Client: My target is nitrogen regulatory protein P-II from Chloroflexota, and my binder is an antibody Fv.

Target sequence: MNMVLFVLNDPEALDDLLTAWEEAGVKGITVLPSTGLGRLRQYALFEDLPLIPSLDDMEIHLEKLSRTLFTICDDERTIDRLVEATQKVVGNLNEPNTGILAVIPLARVYGLNKIN

Starting Fv: VH: QVQLTESGPGLVAPSQSLSITCTVSGFSLTSYGVHWVRQPPGKGLEWLVVIFGARQIYYNSALKSRLSISKDNSKSQVFLKMNSLQTDDTAMYYCARGLLLSYWGQGTTLTVSS VL: DIELTQSPATLSVTPGDSVSLSCRASQSVNSEAHWYQQKSHESPRLLIKYADELVSGIPSRFSGSGSGTDFTLSINSVETEDFGMYFCQQYTVETDTFGGGTKLEIK

Folding the sequences together gives this model.
């Protein structure tokens, strides 16, 4: 059992990436807003932030963040499909400014089965 | 209710440019890739190009210098342009949706003839 | 570029026969081989995805197998509606290609 995790640099690619992952055969995808050190430094240098941020300020900030996607897979074929689907949408992962894909082995997983 | 419909000029003279349109409904062009595939009469399928919602574009390497693709998300239209047409560009031209080309249009015929 | 070679080019059979169609890739495509059917005057239809996964609504007499470079589409007990062209397809990061096709025709 593995988690496939992808850090998406361009948040505008999110919808296309989600549909590509679904077409590759995954059933559940979790999306988190995320950021990295270089991105934080760029935004901090060029943004005037209010002293007391509102909910609207936080929502605008979240729209500019990167996205991290993950899903849990139980076979290597599904992992291979996700790597290819991801690269089709965002480009060759060995190129700069695409994102980072990691495969993380999971010791135990709960909540994958649903009760009728 | 996913539909793709191709439209184009039908007949074009050699050395001219092709311009054909894929009009889609039932989905957003920001969420799915759209491909162009052609089929010369009595022959097999030849993949031409794909444009993804994420703006990645991949071209058939043999035709790359003659092809361009663009889209208008608000009009739900994908546009294919092919320059320097020759008689062997005569084919049925299809658009198709998705990573796996699960939905196809009915195609539009292009004839390149003097 | 990855080339897909389909064989045979034409396969003449009687309804009720079982057949296999071959698709060979010039380099490994892992499980990224997909199969399409095209009947006369129709658009292609996806039959098998990822080498061996039957698409919903496709009859169970169709099956796929293989990985790497060698892939097979099998039809168990061909029916009259199965005659037509069959294409394999692959995609990788930068390429998307079809094989030359196999024509399945009545003997």
């Amino acid at each position: 059992m593995n988690m496939v995790l992808f850090v998406l640099n361009d948040p505008e690619a999110l919808d296309d990436l989600l549909t590509a992952w679904e077409e590759a055969g995954v059933k559940g995808i979790t999306v988190l807003p995320s950021t990295g050190l270089g991105r934080l430094r760029q935004y901090a240098l060029f943004e005037d932030l209010p002293l007391i941020p509102s909910l609207d300020d936080m929502e605008i900030h979240l729209e500019k963040l990167s996205r991290t996607l993950f899903t849990i897979c139980d076979d290597e074929r599904t992992i291979d499909r996700l790597v290819e689907a991801t690269q089709k949408v965002v480009g060759n992962l060995n190129e700069p400014n695409t994102g980072i894909l990691a495969v993380i082995p999971l010791a135990r997983v709960y909540g994958l089965n649903k009760i009728n | 209710q996913v539909q793709l419909t191709e439209s184009g000029p039908g007949l074009v003279a050699p050395s001219q440019s092709l311009s054909i349109t894929c009009t889609v409904s039932g989905f957003s062009l920001t969420s799915y890739g759209v491909h162009w595939v052609r089929q010369p009469p009595g022959k097999g399928l030849e993949w031409l190009v794909v444009i993804f919602g994420a703006r990645q574009i991949y071209y058939n390497s043999a035709l790359k210098s003659r092809l361009s693709i663009s889209k208008d998300n608000s009009k739900s239209q994908v546009f294919l342009k092919m320059n320097s047409l020759q008689t062997d560009d005569t084919a049925m031209y299809y658009c198709a949706r998705g990573l796996l080309l699960s939905y196809w249009g009915q195609g539009t015929t292009l004839t390149v003839s003097s | 570029d990855i080339e897909l070679t389909q064989s045979p080019a034409t396969l003449s059979v009687t309804p009720g026969d079982s057949v296999s169609l071959s698709c060979r890739a010039s380099q490994s495509v892992n499980s990224e081989a997909h199969w399409y059917q095209q009947k006369s005057h129709e658009s292609p239809r996806l039959l098998i995805k990822y080498a061996d996964e039957l698409v919903s609504g496709i009859p169970s007499r169709f099956s796929g197998s293989g990985s790497g470079t060698d892939f097979t589409l099998s039809i168990n007990s061909v029916e009259t509606e199965d005659f037509g062209m069959y294409f394999c397809q692959q995609y990788t990061v930068e390429t998307d290609t079809f094989g030359g096709g196999t024509k399945l025709e009545i003997k």

Where does the antibody sit?

Consultant: On a mostly helical surface, running from target E12 to A24 and from R77 into the loop at N92. Heavy-chain loops cover the acidic stretch around target D16, light-chain loops face R77 and R81, and both chains meet at K88. All structures and outcomes here are computed, not measured. Numbering is sequential along each chain.

Client: What does heavy-chain Y58N+L99G with light-chain Y50N do?

Consultant: Predicted affinity falls sharply. Heavy-chain Y58 and L99 originally lie against target K88, and light-chain Y50 against target A24 and R81. Shrinking all three probably removes too much contact, but the mutant has no reliable pose, and their effects cannot be separated.

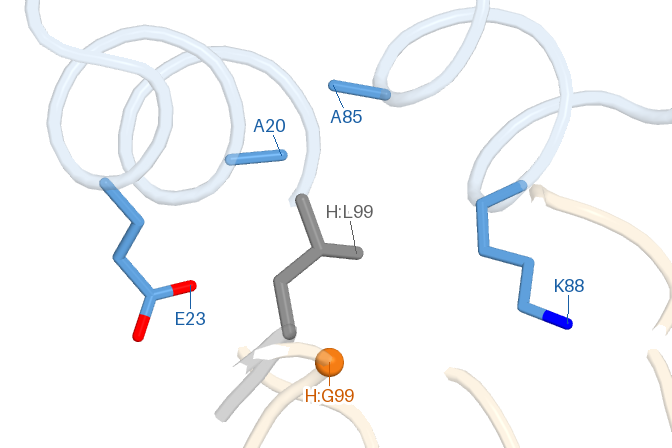
Heavy-chain L99G is overlaid on the earlier pose near target A20, E23, A85 and K88, with the old side chain gray, the new orange and the target blue. These views use one predicted model apiece and draw its polar contacts as dashes; the text follows the consensus of the predictions, so the two can differ.

Client: And light-chain Y50R alone?

Consultant: The predicted effect is strongly negative. Arginine gains a hydrogen bond to the backbone of target E23 but gives up contacts with target A24 and R77. It also brings positive charge close to target R81, so repulsion probably adds to the cost.

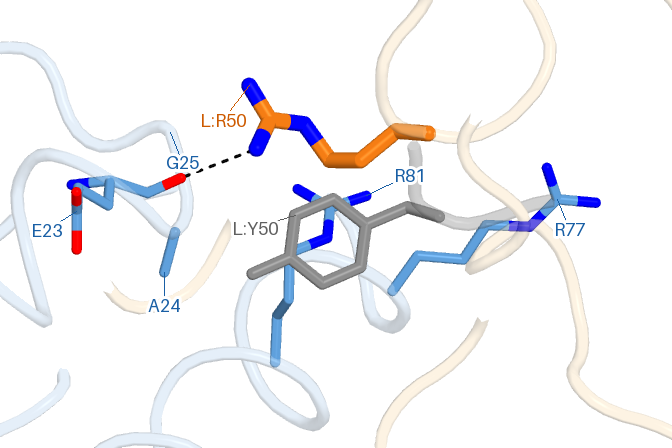
Light-chain Y50R is shown with target E23, A24, R77 and R81.

Client: What about heavy-chain T30G+R55H with light-chain Y50D?

Consultant: That is expected to hurt badly. Neither heavy-chain residue makes much contact beforehand, so losing the light-chain ring is the likeliest cause, even though aspartate complements the target's arginines in charge. The pose is too uncertain to confirm this.

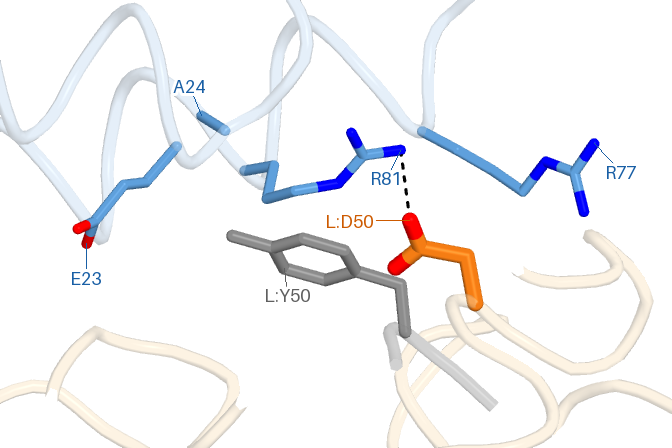
Light-chain Y50D is shown with target A24, R77 and R81.

Client: How does heavy-chain T30F fare?

Consultant: Predicted affinity falls. Threonine and phenylalanine both only graze target D15 and D16, so the ring gains nothing, and the contacts do not explain the drop.

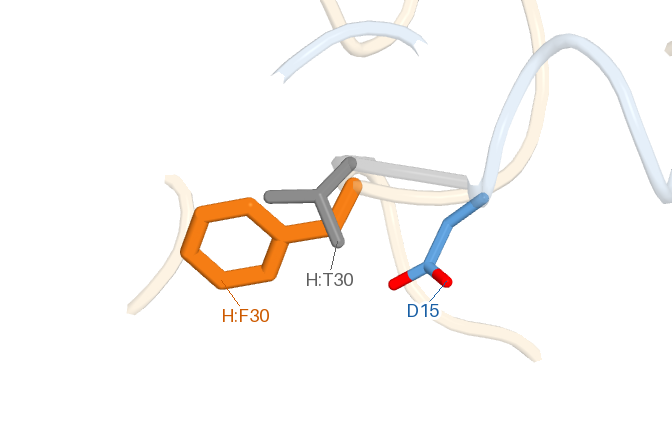
Heavy-chain T30F is shown beside target D15.

Client: And heavy-chain A54S?

Consultant: The predicted effect is positive, making this the best design so far. Like alanine, serine rests on target A13 and hydrogen-bonds through its backbone to target D16. A small polar group may suit these acidic surroundings, but the contacts show no clear cause; heavy-chain Y58 even loses some contact with target Q87 and K88.

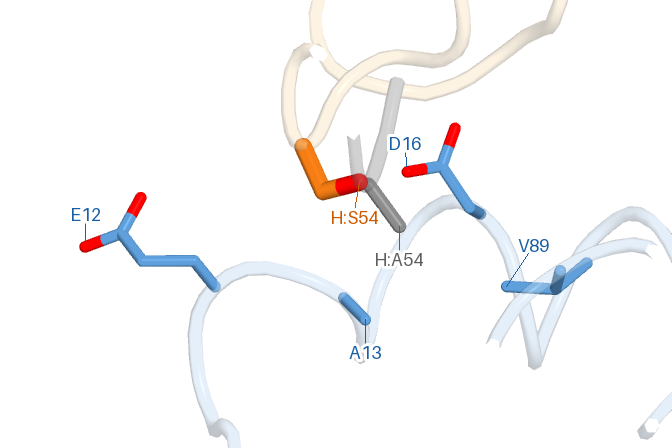
Heavy-chain A54S is shown with target E12, A13 and D16.

Client: With that serine kept, what does heavy-chain L99M do?

Consultant: It is expected to hurt considerably. Methionine keeps leucine's contacts with target A20, E23, A85 and K88, but light-chain Y91 loses its packing on target E84, and light-chain T92 its hydrogen bond to target K88. Leucine's branched shape may seat the neighboring loops better.

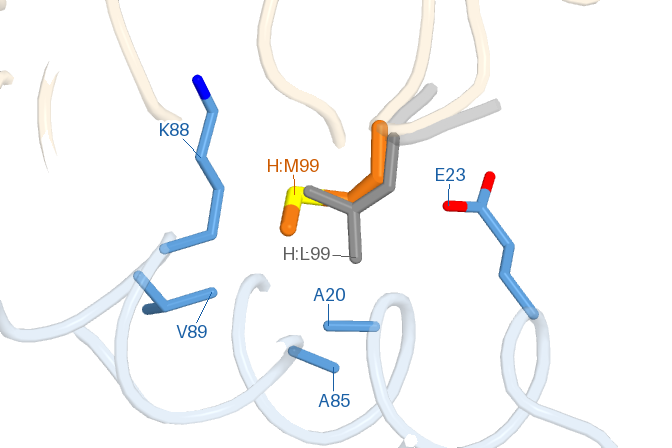
Heavy-chain L99M is shown with target A20, E23, A85 and K88.

Client: What about heavy-chain S54D+L99I+L100W?

Consultant: Predicted affinity falls steeply, and no dependable pose emerges. Aspartate could repel target D16, isoleucine reshapes a well-packed position, and tryptophan adds bulk where leucine just brushes target E23. Any of them might be responsible.

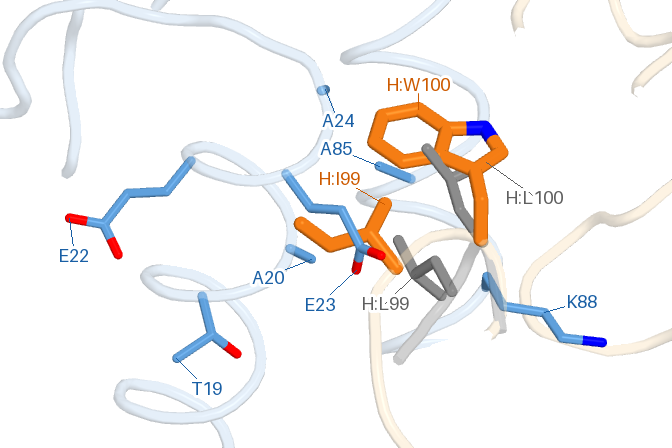
Heavy-chain L99I+L100W is overlaid on the earlier pose near target A20, E23, A85 and K88.

Client: And heavy-chain Y32L with light-chain Y50F+Y91E?

Consultant: Here the predicted effect is strongly negative. Heavy-chain Y32 normally lies on target T19, and light-chain Y91 on target E84 and K88, where glutamate would meet mixed charges. Light-chain F50 keeps a ring, but with other substitutions present and the pose unresolved, its missing hydroxyl cannot be judged.

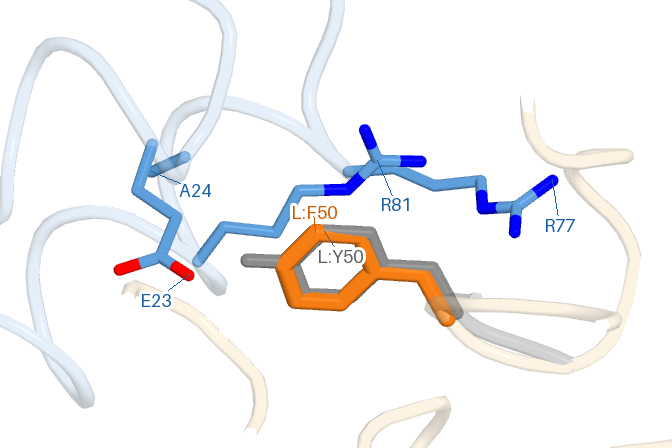
Light-chain Y50F is overlaid on the earlier pose near target A24, R77 and R81.

Client: How about heavy-chain F52W+R55G+L101M?

Consultant: Predicted affinity rises, and this becomes the best design so far. Tryptophan keeps phenylalanine's packing on target D16, K88 and V89 and adds a hydrogen bond to that lysine's backbone, which a phenyl ring cannot donate. Heavy-chain Y58 gains bonds to the backbone of target V89 and V90, though light-chain T92 loses its bond to target K88. Heavy-chain positions 55 and 101 make no lasting contact before or after, so tryptophan is a plausible contributor, but the gain belongs to the set.

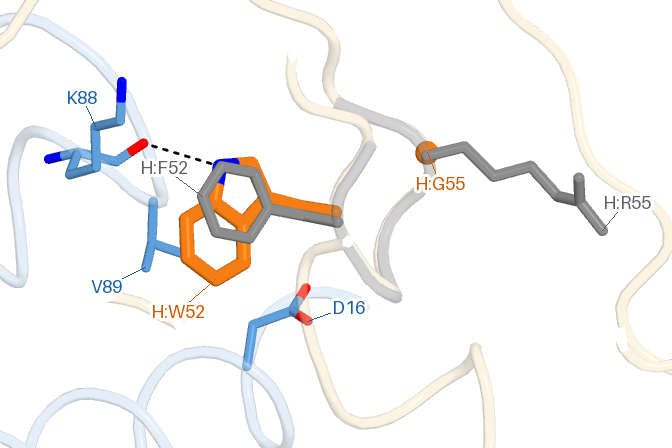
Heavy-chain F52W+R55G is shown with target D16, K88 and V89.

Client: Building on that, what of heavy-chain S31N+Y32F with light-chain Y91H?

Consultant: These are expected to hurt greatly. Heavy-chain S31 hydrogen-bonds to target D15 and T19 beforehand, and both tyrosines provide packing. The substitutions look mild but may disturb both sides of the interface; no trustworthy pose shows how.

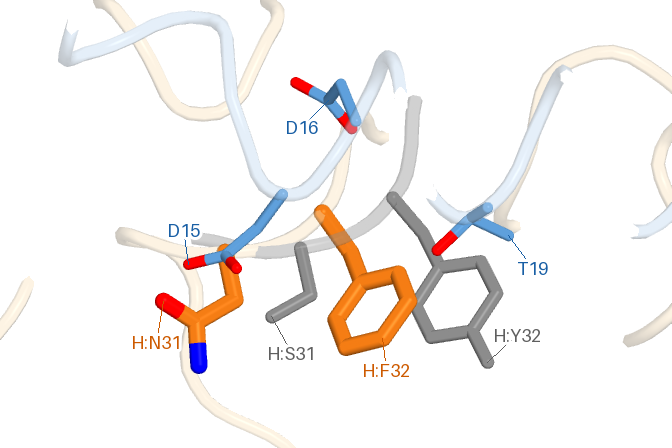
Heavy-chain S31N+Y32F is shown with target D15, D16 and T19.

Client: And heavy-chain S54R+S102A with light-chain Y91W?

Consultant: Predicted affinity falls markedly. Arginine extends serine's reach to target V89 and V90, tryptophan adds target A85, and light-chain E32 gains salt bridges to target R77 and R81. However, heavy-chain S31, W52 and Y58 lose hydrogen bonds to target T19, K88 and V89 respectively, and the alanine gives up a faint contact with target E23. The added bulk may shift the antibody enough to outweigh the gains.

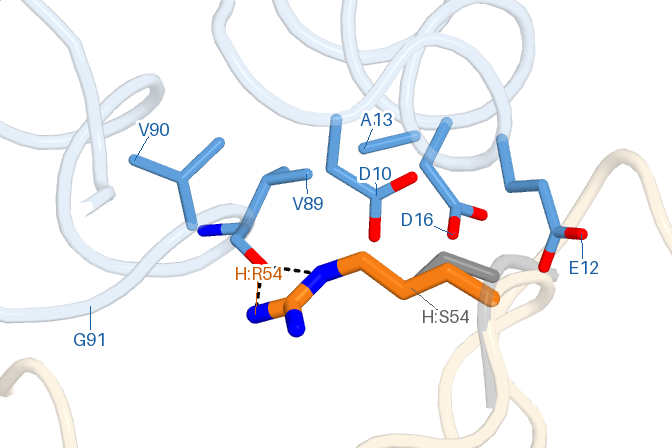
Heavy-chain S54R is shown with target E12, A13, D16, V89 and V90.

Client: What does heavy-chain H35Q+L100V with light-chain Y50E do?

Consultant: Its predicted effect is very negative, and its placement is uncertain. The original heavy-chain residues make only glancing contact, with target K88 and E23 respectively. As with aspartate, charge pairing may not replace the light-chain tyrosine's flat surface, although this mutant does not isolate that substitution.

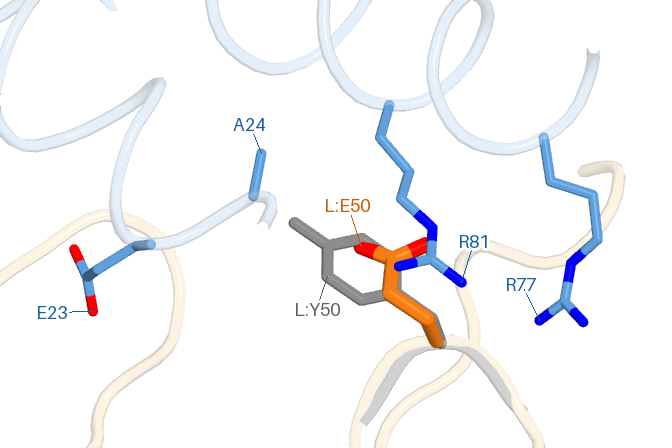
Light-chain Y50E is overlaid on the earlier pose near target A24, R77 and R81.

Client: And heavy-chain W52T by itself?

Consultant: Predicted affinity falls a long way. Threonine scarcely reaches target D16 and K88, the bond to the lysine's backbone disappears, and heavy-chain Y58 loses hold of target V89. The large ring apparently both bridges the two helices and supports neighboring contacts.

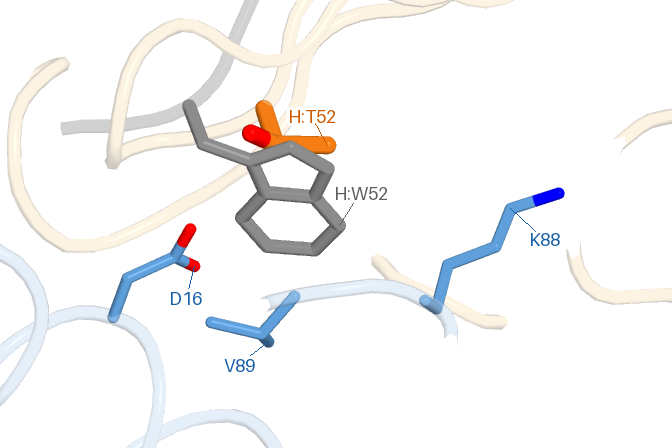
Heavy-chain W52T is shown with target D16, K88 and V89.

Client: What about heavy-chain Y32L+W52N with light-chain T92E?

Consultant: The combination is expected to hurt severely. It removes the rings lying on target T19 and K88, and adds an acid near target E84, where threonine hardly makes contact. With no credible pose, these causes remain inferences.

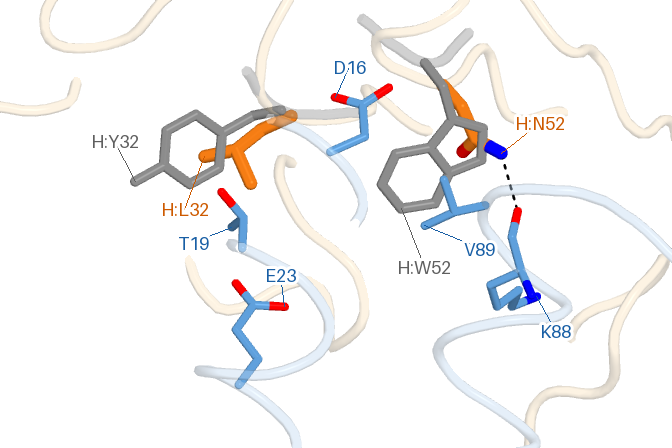
Heavy-chain Y32L+W52N is shown with target D16, T19, K88 and V89.

Client: And heavy-chain Y32Q+W52I+S102K?

Consultant: The predicted effect is strongly negative, again without a settled pose. The same two rings go, and isoleucine probably cannot fill tryptophan's space. Lysine could pair with target E23, which serine only skims, but any benefit is hidden.

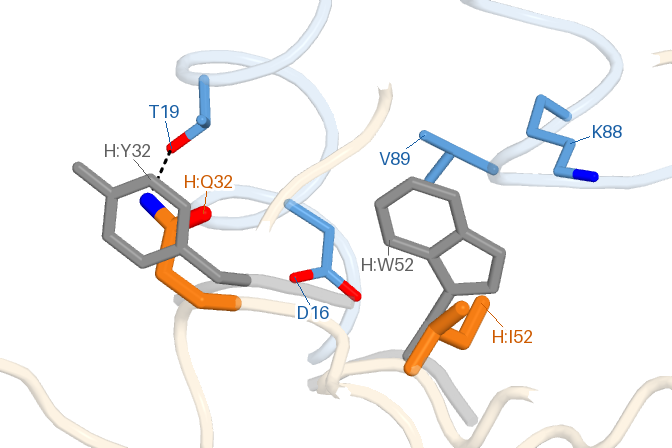
Heavy-chain Y32Q+W52I is shown with target D16, T19, K88 and V89.

Client: Which design is best overall?

Consultant: The one carrying heavy-chain F52W+A54S+R55G+L101M, with the light-chain sequence unchanged. Its predicted affinity rises far above the start, though confidence in the modelled interface is only moderate.

Final Fv: VH: QVQLTESGPGLVAPSQSLSITCTVSGFSLTSYGVHWVRQPPGKGLEWLVVIWGSGQIYYNSALKSRLSISKDNSKSQVFLKMNSLQTDDTAMYYCARGLLMSYWGQGTTLTVSS VL: DIELTQSPATLSVTPGDSVSLSCRASQSVNSEAHWYQQKSHESPRLLIKYADELVSGIPSRFSGSGSGTDFTLSINSVETEDFGMYFCQQYTVETDTFGGGTKLEIK

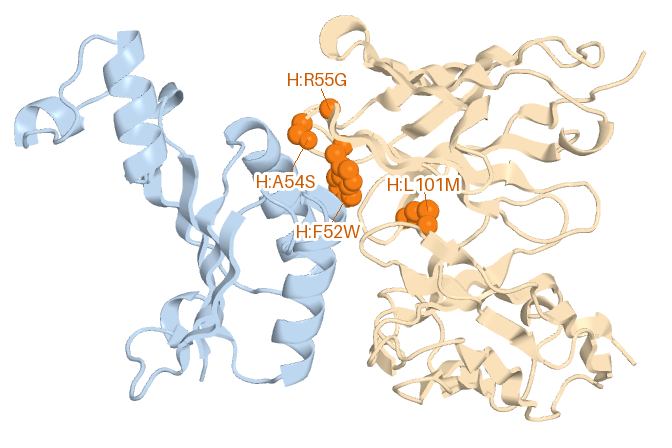
The final complex shows the target in pale blue, the binder in pale orange and the side chains that differ from the start as orange spheres.

Client: What does this target want from a binder?

Consultant: The predictions favor tryptophan at heavy-chain 52, spanning target D16, K88 and V89, with serine at heavy-chain 54 beside target A13. Substitutions tested alone also support leucine at heavy-chain 99 against target A20 and A85, and tyrosine at light-chain 50 against target A24 and R81.

The modelled contacts further suggest keeping heavy-chain S31, Y32 and Y58 and light-chain Y91 for hydrogen bonds and packing. Light-chain D52, E53 and D96 supply acids for target R77, R81 and K88 respectively.

The predictions disfavor shrinking the central rings, placing positive charge beside target R81, and putting phenylalanine at heavy-chain 30. Charged replacements at heavy-chain 54 and acids at light-chain 50 also fare poorly, though they appear only in combinations.